# A nanobody against a PIN family protein from Kroppenstedtia eburnea

The surface covered by this nanobody brings together both ends of its target, a putative PIN family toxin component of a toxin-antitoxin system in *Kroppenstedtia eburnea*. It includes the N-terminal loop, neighbouring strands, and a loop flanked by helices near the C-terminus. All structures and binding outcomes described here are computed rather than measured.

Target sequence: MSENQFRVLVDTSALISAMLFRGESRKFLETILEKHRLVLSTFIISETSRVVAKKFPDQLGFWDRQLSQMSFELVYTPEDFSQLDLPQIRDENDLPILASAVISQPDLIVTGDKDFKSPEIQEYFAIYTPGEFLRFFESEE

Starting nanobody: QVQLQESGGGLVQPGGSLRLSCAASGTISIKSLLGWYRQAPGKERELVASILSNILGQYAESVEGRFTISRDNVKNTLYLQMNSLKPEDTAMYYCRDSRTGSWGQGTQVTVSS

Predicted structure:
């Protein structure tokens, strides 16, 4: 097992951006797929699919095909996570993502959401934007 | 059991600088999230900065732009460069490996005119 191969959890908006757009937003996902291990949860998959169906319906078929072709570690997020010991987060809508991270224990989380960059969360998880991930992890050749 | 030992604290005037070190007695995984915490008298211990491997550090808002966390994975040593120190930075500073839960013994930083 390579010590330089990280388990990377990617949040919903970062995943949608990476999969539906070409160019820079796609590059961070390709780096994870080629050199690391993508971690997704059942909440992340269901929520991203719901958003794509609502906001980008013409791309839902493409979305489903891309997901089916990707290699990732799948973690189950329970619908009720009240028994989990979760760090405090400002926006309760982010709780399912935080629960996914607590359950899967990734080495790092890729998100553009500033609410994850709080002391309560950064005590337990390394938090990077897609751009930060690209800048630091692309140089690992 | 890996032990952590802080050093580099001291008395400094406002606006001054200090560099803290945290030496580990053995190898620390590059996947360990290492952090600096501080505790002022009568207050709870708070995270100051953390770092995964030797990648971009994460910082508390109160120290961002003034403090820099780094680590040397060969020497198994964590650093905190503290610039533009203020009296409110006065505290006992601790290092921690969040993967093992290990804490160091602490080093006192006092910022006073």
């Amino acid at each position: 097992m390579s010590e330089n191969q990280f388990r990377v959890l990617v949040d919903t908006s970062a995943l949608i951006s990476a999969m539906l757009f070409r160019g820079e937003s796609r590059k961070f996902l390709e780096t994870i797929l080629e050199k690391h291990r993508l971690v997704l949860s059942t909440f992340i998959i269901s929520e991203t699919s719901r958003v794509v169906a609502k906001k980008f319906p013409d791309q839902l078929g493409f979305w489903d095909r891309q997901l089916s072709q990707m290699s990732f570690e799948l973690v189950y997020t329970p619908e009720d996570f009240s028994q989990l010991d979760l760090p405090q987060i400002r926006d309760e809508n982010d709780l399912p993502i935080l629960a996914s991270a607590v359950i899967s224990q990734p080495d790092l989380i890729v998100t553009g959401d500033k609410d994850f960059k709080s002391p309560e969360i950064q005590e337990y998880f390394a938090i990077y934007t897609p751009g930060e991930f690209l800048r630091f992890f692309e140089s690992e050749e | 059991q890996v032990q952590l030992q802080e050093s580099g604290g001291g008395l400094v005037q406002p606006g001054g600088s200090l560099r803290l070190s945290c030496a580990a007695s053995g190898t620390i995984s590059i996947k360990s999230l290492l952090g600096w915490y501080r505790q002022a008298p009568g207050k709870e211990r708070e995270l100051v900065a953390s770092i995964l491997s030797n990648i971009l550090g994460q910082y508390a808002e109160s120290v961002e732009g003034r403090f820099t966390i780094s680590r040397d994975n060969v020497k198994n040593t964590l650093y905190l460069q503290m610039n533009s120190l203020k009296p409110e930075d006065t505290a006992m500073y601790y290092c921690r490996d969040s993967r093992t839960g290990s804490w160091g013994q602490g080093t006192q930083v006092t910022v006073s005119s």

Numbering is sequential along each chain, without an antibody scheme. Every replacement is in the binder, and each candidate is built on and compared with the current lead, initially the starting nanobody.

## CDR2 and the charged contacts around it

Here L52T with L56Y is predicted to lower binding sharply. In the current lead, these CDR2 leucines cover a largely hydrophobic surface: L52 lies against target F6, L108 and A126, and L56 against target Y128, E132 and F136. The candidate has no reliable pose. Threonine may offer too little nonpolar surface, or tyrosine too much bulk.

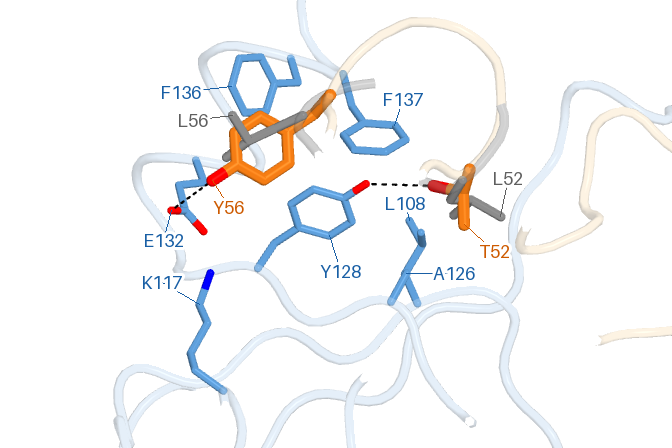
L52T and L56Y near target L108, A126, Y128 and F136, with old side chains gray, new ones orange and target residues blue. In every panel, a dashed line is a polar contact in that particular model; the text goes by what most predictions agree on, which may be fewer bonds.

The L56K and R96Y variant is thought to leave this binder far less able to bind the target. K56 touches only target F136, losing the backbone hydrogen bond to Y128. In CDR3, Y96 gives up the salt bridge to target E123, and the pose shifts. Placing a charge among aromatic rings and removing an ion pair could both be costly.

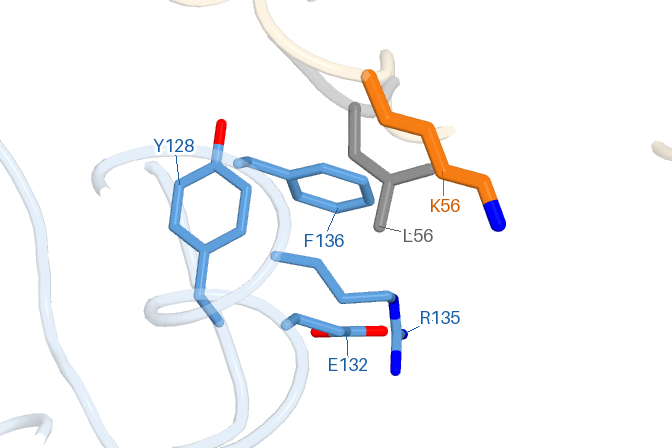
L56K beside target Y128, E132, R135 and F136.

Within the binder, K31D and L56Y together greatly decrease predicted affinity. K31, in CDR1, forms a salt bridge with target D107, which an aspartate would be expected to repel. No dependable pose emerges, however, and L56Y may share responsibility.

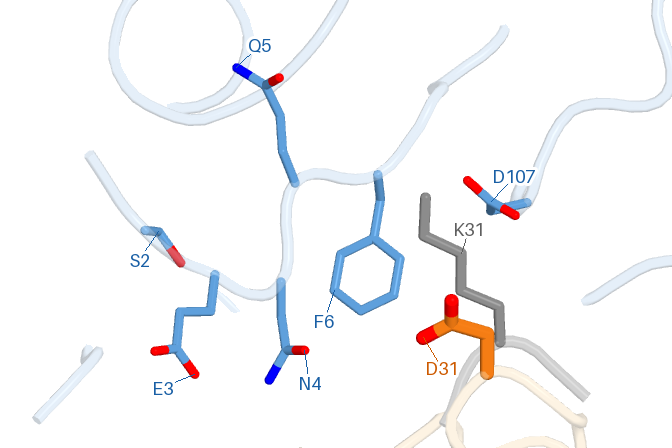
K31D beside target residues S2 to F6 and D107.

If I55F, L56M and G57P are introduced, the predicted verdict is improvement, and this candidate becomes the current lead. F55 keeps target F136 and F137 while exchanging Y128 for E140. M56 leaves target E132 and reaches F6 and F137, retaining Y128, F136 and the backbone hydrogen bond. P57 meets target F136, where glycine had no lasting contact. Fuller coverage of the aromatic patch is a plausible cause, perhaps helped by proline stiffening the loop, but the contributions cannot be separated.

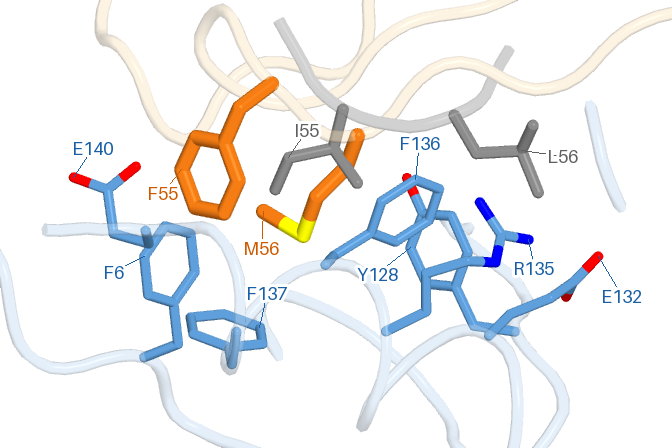
L56M and I55F against target F6, Y128, F136, F137 and E140.

## The strands and the adjoining loop

Here L52F with S98A is predicted to weaken binding greatly. F52 keeps target F6 and L108 but trades Y128 for D107 and A126, while binder M56 loses target F6 and F137. The ring may crowd its neighbour out of position. In CDR3, A98 also gives up serine's hydrogen bond to the target E123 backbone and its packing against Y124.

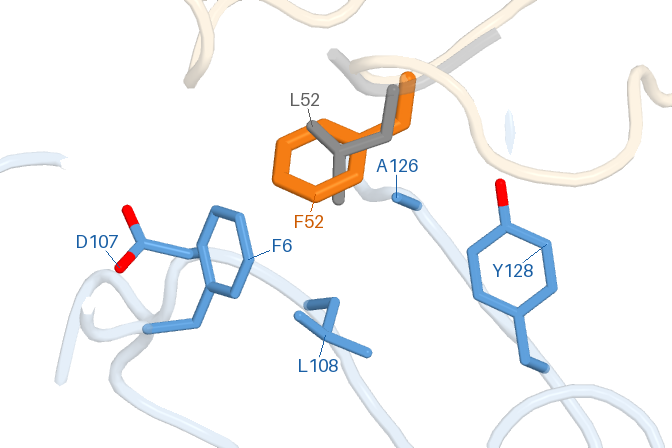
L52F among target F6, D107, L108, A126 and Y128.

The K31N and L52M variant is thought to be much less able to bind. N31 hydrogen-bonds to target N4 in place of the Q5 backbone and, being neutral, cannot form the salt bridge with D107. M52 retains target F6 but loses L108 and Y128, suggesting that its unbranched chain fills this site less well than leucine.

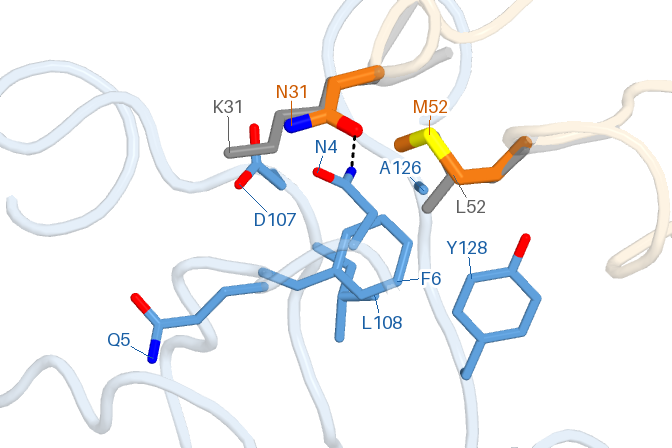
K31N and L52M near target N4, F6, D107, L108 and Y128.

Within the binder, M56V, Q58I and R96Y together cause a steep fall in predicted affinity, and the pose becomes uncertain. Valine lacks methionine's reach across the aromatic patch. Isoleucine cannot reproduce the hydrogen bond from Q58, in CDR2, to the target I127 backbone, and tyrosine removes the positive charge beside target E123. Any of these could matter.

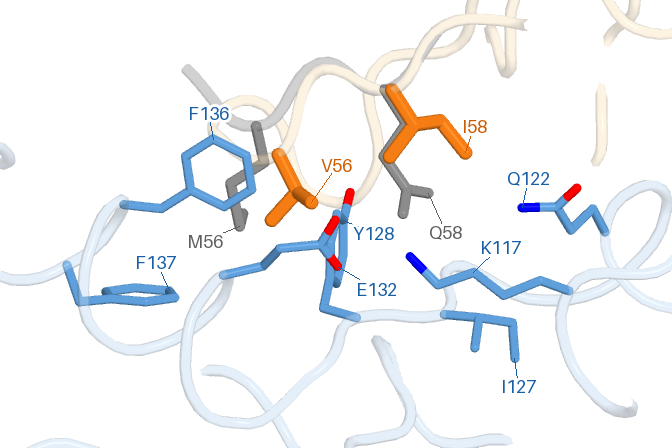
Q58I and M56V, laid onto the earlier design's pose, near target I127, Y128, F136 and F137.

If L33W and S53H are introduced, the predicted verdict is severe impairment. In the current lead, L33 of CDR1 rests on target F125 and A126, while S53 of CDR2 only grazes target F6. Both replacements add rings that may not fit, although without a trustworthy pose this remains conjecture.

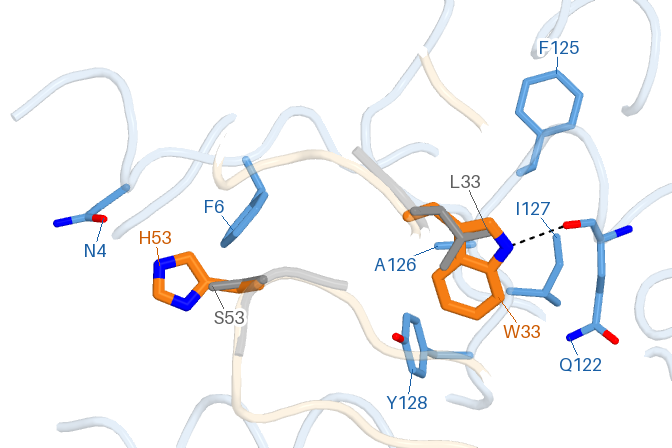
L33W and S53H near target N4, F6, F125 and A126.

Here L52F with M56K lowers predicted binding substantially. F52 adds target D107 and A126 to its contacts, but K56 merely brushes target Y128, abandoning F6, F136, F137 and the backbone hydrogen bond. Binder P57 loses target F136 too. As with the earlier lysine at this position, a charged tip seems poorly suited to the aromatic surface.

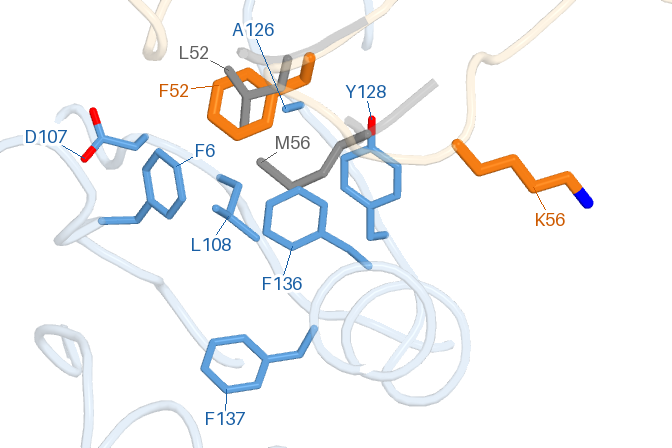
L52F and M56K near target F6, L108, Y128, F136 and F137.

The L33Y and P57I variant is thought to leave the binder less able to bind the target. Y33 meets the same target residues as leucine, F125 and A126, whereas I57 has only marginal contact with target F136. Losing proline's packing or rigidity may outweigh a new contact between binder W103 and target E123.

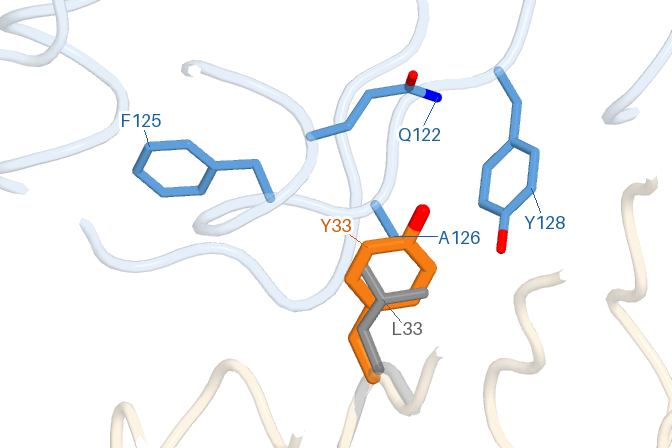
L33Y beside target Q122, F125, A126 and Y128.

Within the binder, the combined L33T and R96S change markedly decreases expected affinity, and no pose can be assigned with confidence. Threonine offers less nonpolar surface to target F125 and A126, and serine lacks the length and charge with which arginine engages target E123. That side of the interface may be left with too little support.

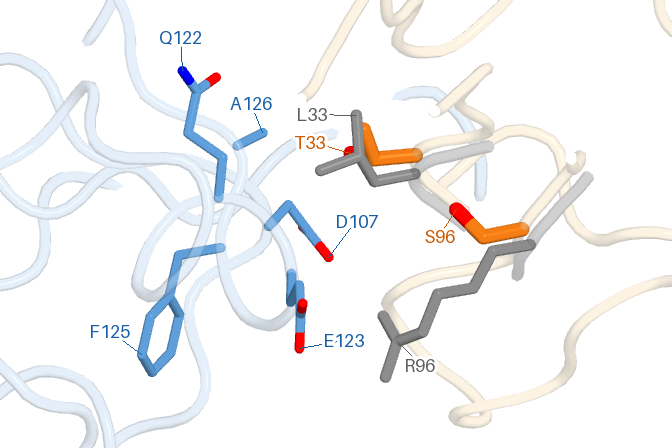
L33T and R96S near target Q122, E123, F125 and A126.

## The target's N-terminal segment

If I30Y and S53A are introduced, the predicted verdict is improvement, making this candidate the current lead. In CDR1, Y30 rests against target F6, whereas isoleucine lay against E3. A53, like serine, scarcely meets F6. The new aromatic pairing is the likelier explanation, though neither replacement is tested alone.

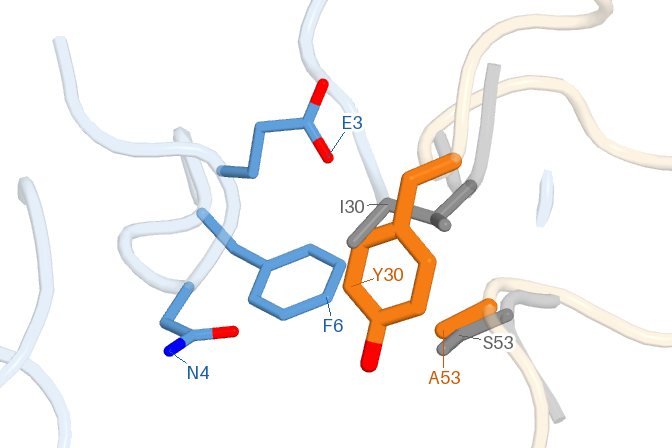
I30Y and S53A beside target E3, N4 and F6.

Here K31R with Q58V lowers predicted binding. R31 loses packing against target E3 but preserves the D107 salt bridge and the hydrogen bonds to the S2 and Q5 backbone. V58 still touches target Y128 but cannot hydrogen-bond to the I127 backbone, which may be the more important loss.

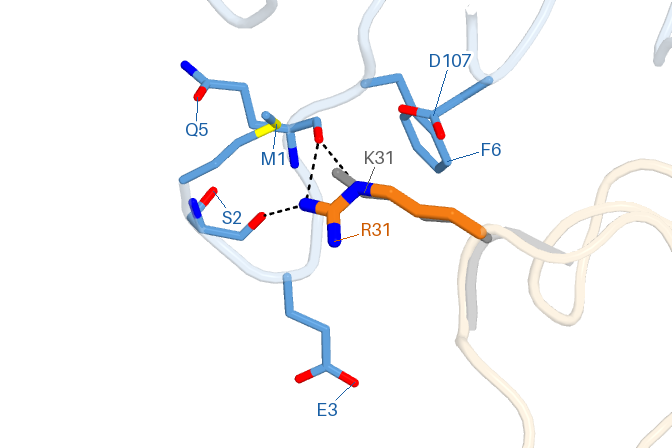
K31R beside target S2, E3, Q5 and D107.

The Y30F and R96L variant is thought to be less able to bind. F30 lies against target E3 instead of F6, hinting that an aromatic ring alone does not secure tyrosine's position. L96 still touches target E123 but has neither the charge nor the hydrogen bond to its backbone. A new hydrogen bond from binder Q58 to target K117 apparently does not compensate.

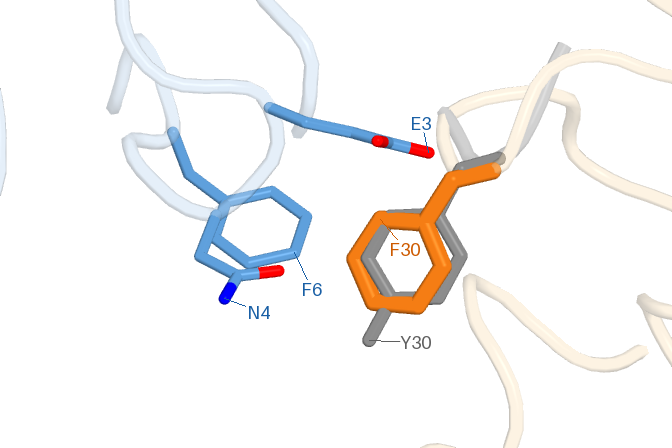
Y30F beside target E3, N4 and F6.

Within the binder, A53D and S98A together increase predicted affinity, and this candidate becomes the current lead. D53 hydrogen-bonds to target S2 and N4 and packs against F6, which alanine hardly reached. Binder Y30 gains contact with target N4 and a hydrogen bond to the Q5 backbone, as K31 loses its own bond there. A98 forfeits the hydrogen bond to the target E123 backbone, so the new polar network is the more plausible source of the gain. The result also suggests that L52F was the main liability in its earlier pairing with S98A.

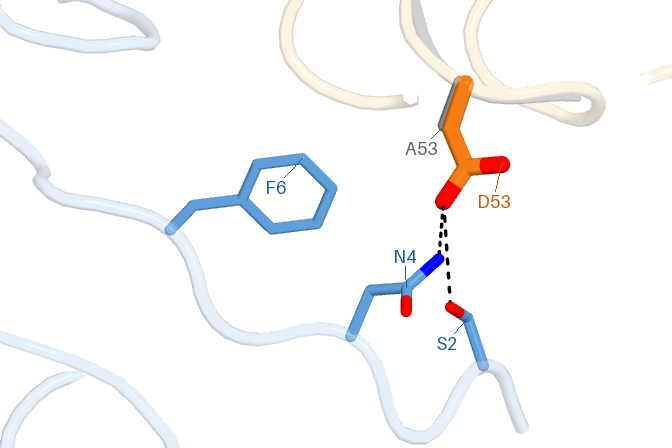
A53D beside target S2, N4 and F6.

## The interface as a whole

This last lead is the best design overall, carrying I30Y, S53D, I55F, L56M, G57P and S98A relative to the start. It is predicted to bind far better than the starting nanobody, with a confidently modelled interface.

Final nanobody: QVQLQESGGGLVQPGGSLRLSCAASGTISYKSLLGWYRQAPGKERELVASILDNFMPQYAESVEGRFTISRDNVKNTLYLQMNSLKPEDTAMYYCRDARTGSWGQGTQVTVSS

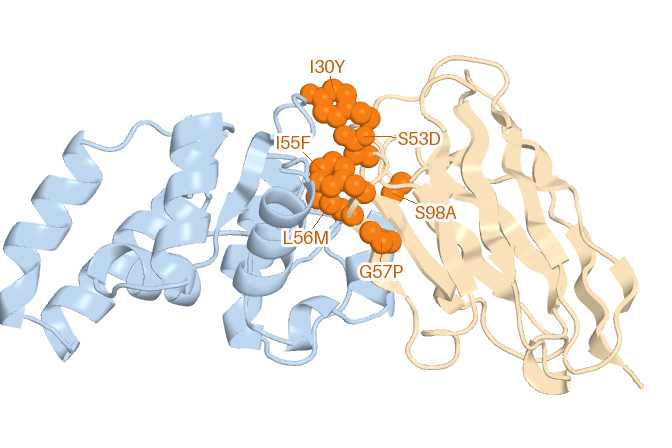
The final complex, with the target pale blue, the binder pale orange and side chains that differ from the start as orange spheres.

Because every candidate combines replacements, preferences at single positions are inferences. The predictions favor a hydrophobic CDR2 over target F6, L108, Y128, F136 and F137, with leucine at binder position 52, phenylalanine at 55, methionine at 56 and proline at 57. Leucine at binder position 33 extends this coverage to target F125 and A126.

Around that core, they favor positive side chains at binder positions 31 and 96, facing target D107 and E123, and glutamine at 58 to hydrogen-bond to the target I127 backbone. The target's N-terminal segment is best matched by side chains that both pack and hydrogen-bond, namely tyrosine at binder position 30 and aspartate at 53.

The models argue against replacing either leucine, placing lysine, tyrosine or valine at 56, removing the positive charge at 31 or 96, or substituting a nonpolar side chain for Q58.